How can an antibody grip a largely helical surface where acidic side chains lie beside exposed leucines and valines? Carboxylates are costly to bury without a polar partner, while hydrocarbon surfaces need a close fit that excludes water. This site, on an anti-sigma regulatory factor (a Ser/Thr protein kinase) from Streptomyces, presents both. All structures and binding effects here come from computer modelling, not from experiment.

Target sequence: MPFGGTAGRPALRARSRPPLRRTDFALPARAESVAKARRLVRGLLAGWGADEETCDTAALVVSELFTNTVVHTGSGSVVCELREETGSTAREGTPLRLEVCGRRPGPPTCPAPRTRLPQEEHGRGLLLVEAVSEAWGIRDVRGCGWSVWARLPAAAAER

Starting antibody Fv: VH: EVKLVESGGGLVQPGGSRKLSCAASGFTFSRKRMAWVRQAPGKGPEWVAFIMYGGGRKYYADTVTGRFTISRENAKNTLYLEMSSLRSEDTAMYYCARWYISRGDYIGLDYWGQGTSVTVSS VL: DVVMTQTPLSLPVSLGDQASISCRSSQSLVDYNGNTYLHWYLQKPGQSPKLLIYKVSNRYSGVPDRFSGSGSGTDFTLKISRVEAEDLGVYFCSQELGVEPTFGGGTKLEIK

This is the structural model for those sequences.
Amino acid sequence: MPFGGTAGRPALRARSRPPLRRTDFALPARAESVAKARRLVRGLLAGWGADEETCDTAALVVSELFTNTVVHTGSGSVVCELREETGSTAREGTPLRLEVCGRRPGPPTCPAPRTRLPQEEHGRGLLLVEAVSEAWGIRDVRGCGWSVWARLPAAAAER
Amino acid sequence: EVKLVESGGGLVQPGGSRKLSCAASGFTFSRKRMAWVRQAPGKGPEWVAFIMYGGGRKYYADTVTGRFTISRENAKNTLYLEMSSLRSEDTAMYYCARWYISRGDYIGLDYWGQGTSVTVSS
Amino acid sequence: DVVMTQTPLSLPVSLGDQASISCRSSQSLVDYNGNTYLHWYLQKPGQSPKLLIYKVSNRYSGVPDRFSGSGSGTDFTLKISRVEAEDLGVYFCSQELGVEPTFGGGTKLEIK
Repeated sequence: MPFGGTAGRPALRARSRPPLRRTDFALPARAESVAKARRLVRGLLAGWGADEETCDTAALVVSELFTNTVVHTGSGSVVCELREETGSTAREGTPLRLEVCGRRPGPPTCPAPRTRLPQEEHGRGLLLVEAVSEAWGIRDVRGCGWSVWARLPAAAAER
Repeated sequence: EVKLVESGGGLVQPGGSRKLSCAASGFTFSRKRMAWVRQAPGKGPEWVAFIMYGGGRKYYADTVTGRFTISRENAKNTLYLEMSSLRSEDTAMYYCARWYISRGDYIGLDYWGQGTSVTVSS
Repeated sequence: DVVMTQTPLSLPVSLGDQASISCRSSQSLVDYNGNTYLHWYLQKPGQSPKLLIYKVSNRYSGVPDRFSGSGSGTDFTLKISRVEAEDLGVYFCSQELGVEPTFGGGTKLEIK
């Protein structure tokens, strides 16, 4: 090092943040799977060290998104993805993204017939998800349908 | 035990301003969504404003938009409501309340403070 | 806005009576996913409102089982199987979905 500087001092970086975590799971597209989806999300987040408020909020959101998929699509199974994302400010912890996508029974075919999006229905839709999320939206999975995602505030549990 | 204690009310002239405070204890304030709700004499409650944990996202009833500002200081466990351009219709008891979710289920505004009275005399 | 209408405005009772309070919304409270965020509160004299029933029929922690909620769509009912002195006050219904909750005008439960 030309400066004799701090480059190459890995011990000071040993306390750096862990890598961003991600996992997914799939469940049958049935009403009775919703309780299991809630338990899986809560258990995964608890294992990641999330606080109780984060776990409760995520369980609520997965329940709403999963139920939406079961009620309003012809899916055979539902895939739920949970991942950490980089926060938008230094004071925000590591926000979570929860994404829920229905899969049709049988082999994937593209283009698949599109189901109605939750936002296209009359009534109150996903208003609760909006109220508890930093952001939410719909992503078109080209030829395979659509997914609904939510970005949630999160914090680590006190040790 | 959960406590929410409002202060800063009183008598004010039309067009005047007030800042209400709510001191919170007995729970992790920085992790709860908070609201202001008001109640005119003999009337049902009316939601006024809502604020997220970090104070970034705020929502207001149409009746107060542009005149009232909700804010929080998480380090002091304190919720605020700044009111300006007050009208006689703003006369009410003002409550702070917490917005509660438990085990993935929405519970609602599950705890309300004792309230602070604001009277706007015409 | 969703308007919440309660009847009756005043309900005189004797202790031990059954009481029934009605709440009607100006539009269906069933959301796209089948959820109904209809709640009930009790405000005793000189006190702030206390949550009693959430999501139509679920009793909040510490609420006696003589309180029950029911209904769907636009019509909701709170029942008290045997009124006790501590149940006196004003009852409010609310719809609390999303960012704009609205409340009924109240029903005063009072002694004859």

Numbering runs sequentially along each chain. Antibody residues carry VH or VL, and all others belong to the target. Each variant is compared with the parent, the best design so far.

Problem. What happens when VL Y32H in CDR-L1 is combined with VL G98Y in CDR-L3?

Solution. The predicted effect is strongly negative. In the parent, VL Y32 rests against H72, P118 and G125 and hydrogen-bonds to H72 through backbone, while VL G98 only grazes L127 and A131. The variant has no reliable pose. A smaller ring may lose packing, or a tyrosine may crowd the glycine's space, but the two swaps cannot be judged separately.

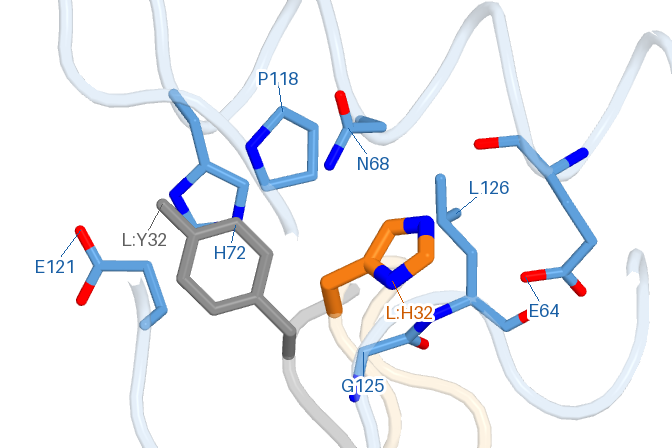
VL Y32H laid onto the parent's pose near H72, P118 and G125, with the old side chain gray, the new one orange and target residues blue. Each close-up shows one of several predicted models, with close polar atoms joined by dashes; the discussion ignores those that don't recur across predictions.

Problem. How does VH R31K, in CDR-H1, affect binding?

Solution. It is predicted to weaken binding. The arginine forms a salt bridge with D51, packs against E53 and hydrogen-bonds to T54. Lysine keeps the charge but yields no dependable pose, suggesting that arginine's reach and broad hydrogen-bonding head also matter.

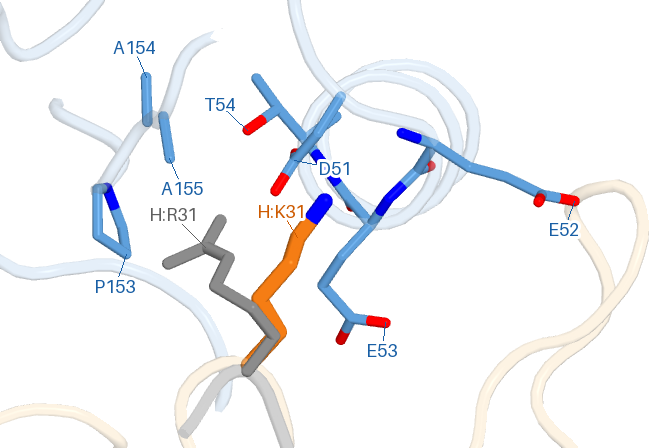
VH R31K laid onto the parent's pose beside D51, E53 and T54.

Problem. What does VH R57G do in CDR-H2?

Solution. Predicted binding becomes much weaker. The arginine hydrogen-bonds to the backbone of E130, S133 and E134, at the end of a target helix. Glycine has no side chain to do this and may also loosen the loop. The model cannot place this variant with confidence.

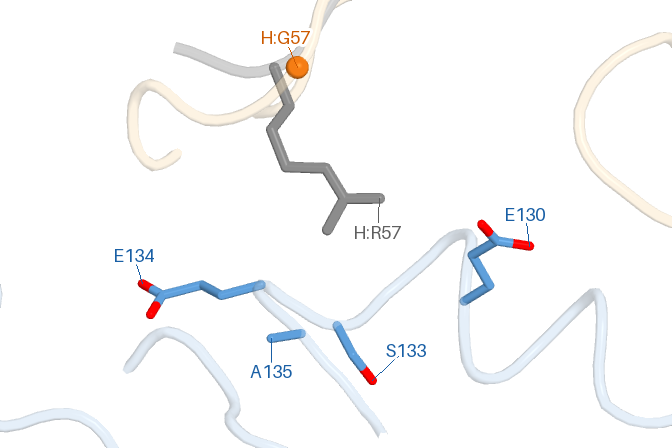
VH R57G laid onto the parent's pose near E130, S133 and E134.

Problem. How does VH R103Q in CDR-H3 fare together with VL N33A in CDR-L1?

Solution. The predicted effect is positive, and this variant becomes the parent. VH Q103 keeps the arginine's backbone hydrogen bond to D56 and adds one to R38. VL N33 hydrogen-bonded to E64 and packed on T67 and N68, whereas alanine only brushes S63, E64 and T67. VL N35 and VL Y37 also lose their bonds to E64, while VL Y32 gains contact with T67 and VH M52 with S133. Less positive charge near R38 or an easier fit against the helix might help, but neither swap is tested alone.

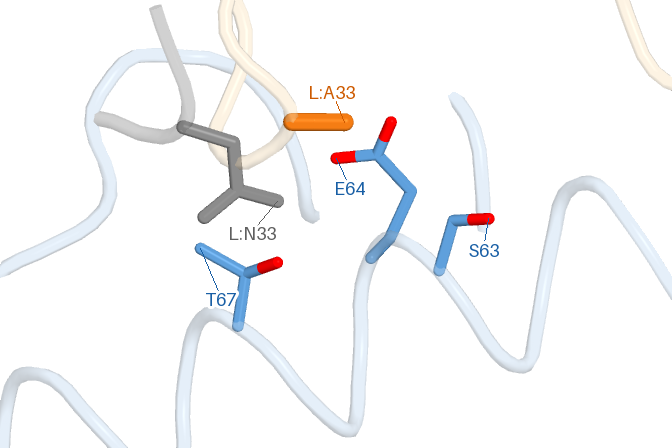
VL N33A beside S63, E64 and T67, with the old binder laid onto the new pose.

Problem. What follows from VH R31H?

Solution. A large loss of binding is predicted. The arginine's salt bridge to D51 and hydrogen bond to T54 give way to glancing contacts, and VH R33 and VH M52 lose interactions with V132. Histidine is probably too short and too seldom charged for this job.

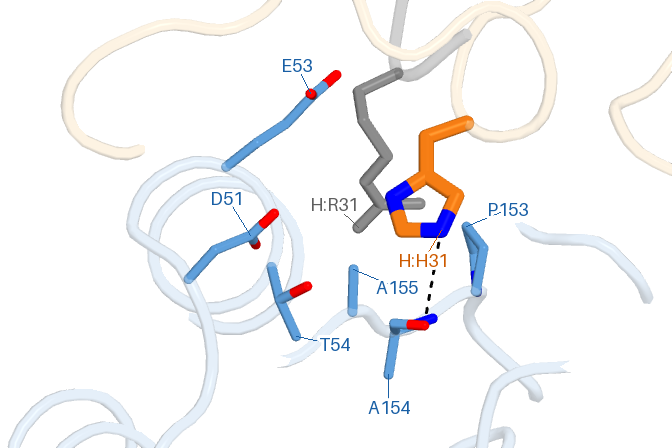
VH R31H near D51, E53 and T54.

Problem. What is the effect of pairing VH G104V with VH Y106M in CDR-H3?

Solution. The pair is predicted to weaken binding greatly. VH G104 makes a backbone hydrogen bond to D56, while VH Y106 has no lasting target contact. No trustworthy pose emerges. Valine may obstruct the backbone's close approach, though losing the tyrosine could also unsettle the loop.

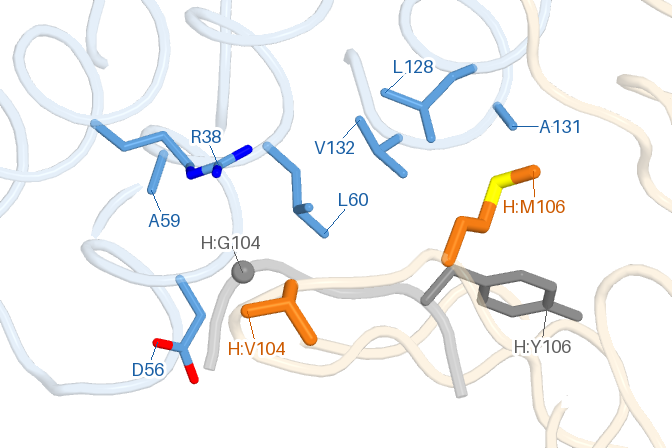
VH G104V and VH Y106M, shown with R38, D56, L60 and V132.

Problem. How does the interface respond to VL L97D in CDR-L3?

Solution. The predicted effect is sharply negative. The leucine packs against R124 and L128, and the aspartate variant has no well-defined pose. Even with an arginine nearby, burying a carboxylate against L128 probably costs too much.

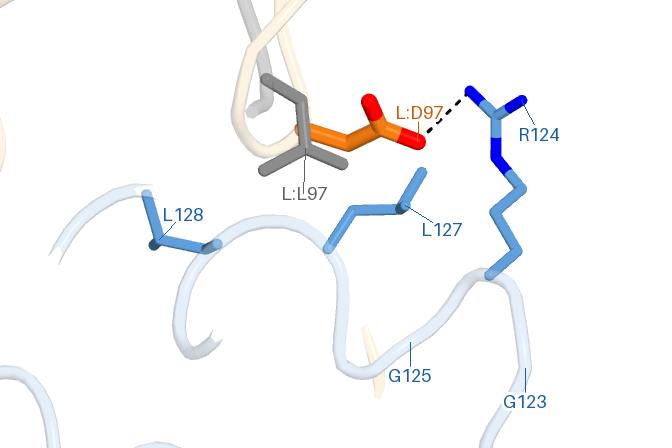
VL L97D near R124, L127 and L128.

Problem. What does VH I101H, in CDR-H3, do to binding?

Solution. Binding is predicted to weaken substantially. The isoleucine packs on D56, near L60 and V132. With histidine the pose is uncertain, but a flat, polar ring plausibly suits this partly nonpolar spot less well than a branched hydrocarbon.

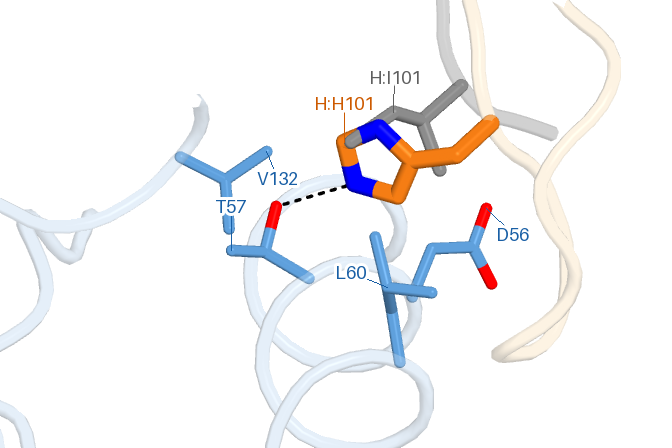
VH I101H near D56, L60 and V132.

Problem. How does VH K32H fare in CDR-H1?

Solution. Its predicted effect is strongly negative. The lysine forms a salt bridge with E53, which a shorter, mostly neutral histidine is unlikely to preserve. That remains an inference, since the variant cannot be placed reliably.

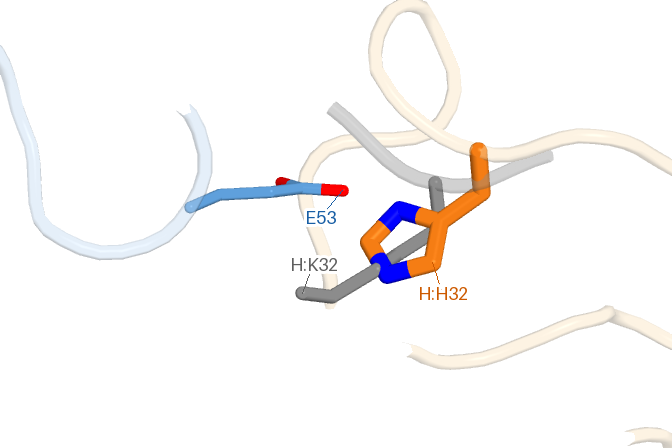
VH K32H beside E53.

Problem. What comes of VL V99L in CDR-L3?

Solution. This swap is predicted to weaken binding. Both side chains pack on A131, so the local contact does not explain the result. Elsewhere, VH M52 gains contact with A131, but VH Y53 loses its packing on E53 and VH Q103 its backbone bond to R38. The extra bulk may nudge the antibody out of position.

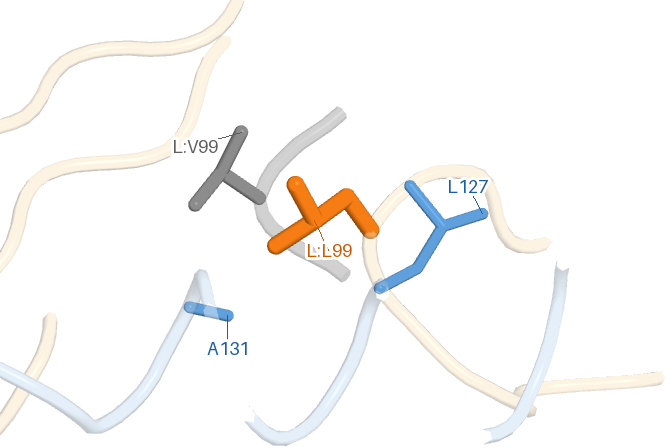
VL V99L near L127 and A131.

Problem. What happens with VH R57K?

Solution. The swap is predicted to strengthen binding and is carried forward. In the parent, arginine forms a salt bridge with E130 and a hydrogen bond to the backbone of E134. Lysine instead bonds to the backbone of E130 and S133 while still packing on E134, and VL L97 gains contact with L127. Its compact charged tip may suit the carbonyls at the helix end, which glycine could not serve at all.

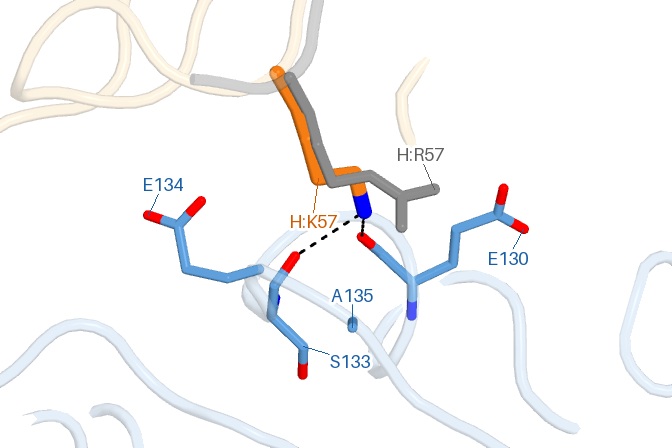
VH R57K beside E130, S133 and E134.

Problem. What does VH R33A do in CDR-H1?

Solution. Predicted binding falls steeply. The arginine pairs with E53 while packing on V132 and hydrogen-bonding to its backbone. Alanine only packs on A131, and the pose shifts: VH R31 picks up a salt bridge to E53, and VH M52 trades V132 and P153 for L127 and A131. The arginine appears to hold the antibody in register by linking acidic and nonpolar patches.

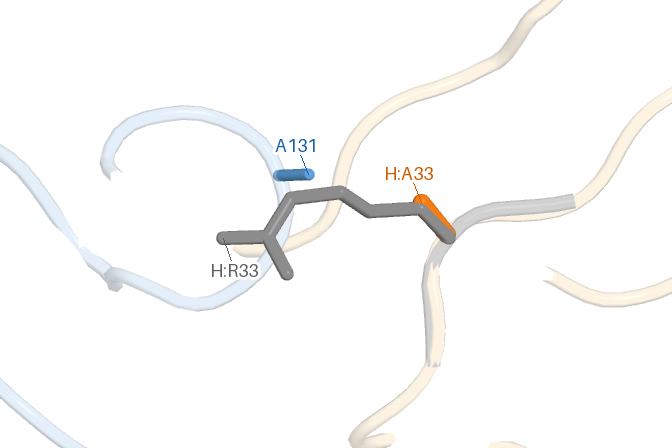
VH R33A near A131, with the old binder laid onto the new pose.

Problem. How do VH R31L and VL D31V behave together?

Solution. Their predicted effect is heavily negative. VH L31 packs on P153, A154 and A155 but gives up the arginine's bonds to D51 and T54. VL V31 removes a negative charge near E64 and packs on R124. VH R33 also loses its salt bridge to E53. The other swaps at VH 31 make leucine a suspect, but this pair does not isolate it.

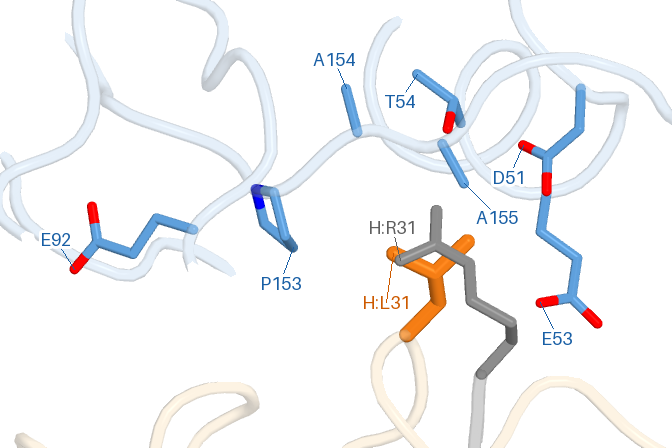
VH R31L near D51, T54, P153 and A155.

Problem. What is the result of VL S28N in CDR-L1?

Solution. Predicted binding is essentially unchanged, and the parent stays. Serine and asparagine both just skim R124, as might be expected at the rim of an interface. VL Q27 loses a hydrogen bond to R124 while the backbone of VL V30 gains one.

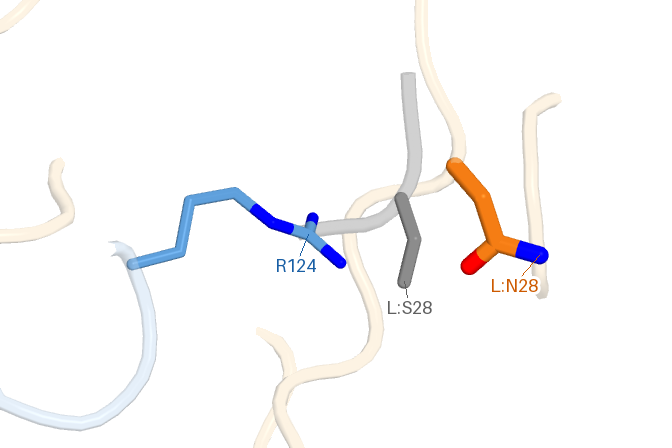
VL S28N beside R124.

Problem. How does VL D31S, in CDR-L1, change binding?

Solution. The predicted effect is positive, making this the new parent. Aspartate sat close to the like-charged E64, and serine hydrogen-bonds to it instead. VL Y32 and VL A33 also gain contacts with E64, and VH Y59 with E130, although VH W99 loses its packing on L128. Replacing repulsion with a hydrogen bond likely explains the gain. Valine removed the charge too, but offered no hydroxyl and came with another swap.

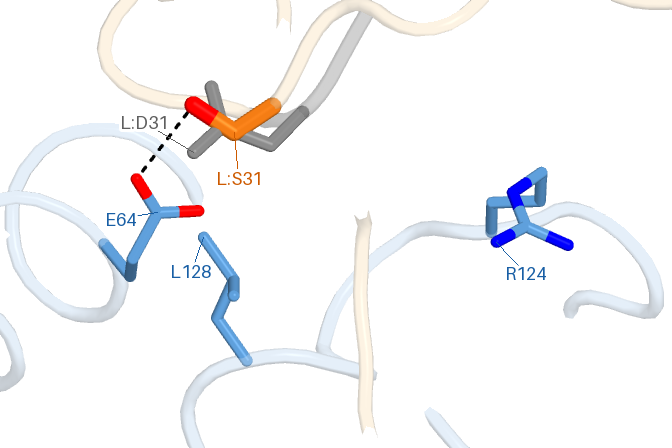
VL D31S near E64, R124 and L128.

Problem. What does VH Y100T do in CDR-H3?

Solution. The predicted effect is about neutral, so the swap is not kept. Neither tyrosine nor threonine makes steady contact with the target, which probably explains the tolerance.

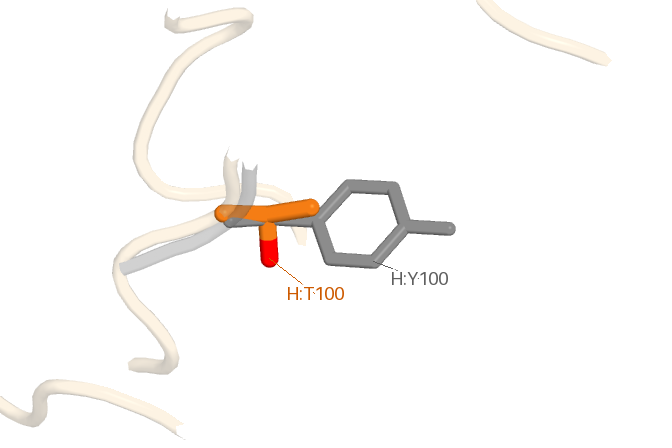
VH Y100T, with no target residue close enough to be drawn.

The best design overall carries VH R57K, VH R103Q, VL D31S and VL N33A. It has a confidently modelled interface and is predicted to bind far better than the starting antibody.

Final sequence: VH: EVKLVESGGGLVQPGGSRKLSCAASGFTFSRKRMAWVRQAPGKGPEWVAFIMYGGGKKYYADTVTGRFTISRENAKNTLYLEMSSLRSEDTAMYYCARWYISQGDYIGLDYWGQGTSVTVSS VL: DVVMTQTPLSLPVSLGDQASISCRSSQSLVSYAGNTYLHWYLQKPGQSPKLLIYKVSNRYSGVPDRFSGSGSGTDFTLKISRVEAEDLGVYFCSQELGVEPTFGGGTKLEIK

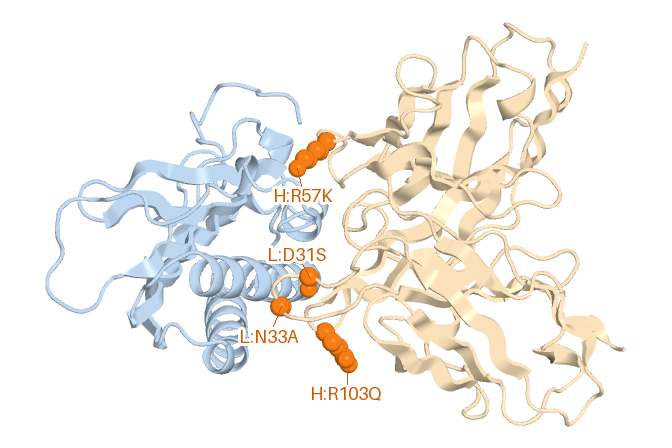
The final complex, with the target pale blue, the antibody pale orange and the side chains that differ from the start as orange spheres.

The predictions favor positive side chains facing D51 and E53: arginine at VH 31, lysine at VH 32 and arginine at VH 33. At VH 57 they favor lysine, bonding to the backbone of E130 and S133. Near E64 they favor a small, neutral hydrogen-bond donor at VL 31, with VL Y32 retained along the helix that carries H72. Glutamine at VH 103 and alanine at VL 33 are supported only as a pair.

Around L128, A131 and V132, the favored designs keep well-fitted nonpolar side chains at VH I101, VL L97 and VL V99, along with VH M52 and VH W99. They also keep VH G104, whose backbone lies against the target. VL 28 and VH 100 appear more forgiving. The predictions argue against shortening or neutralizing the basic CDR-H1 residues, removing the side chain at VH 57, placing an acid beside E64, introducing polar groups at VH 101 or VL 97, and adding bulk at VL 99.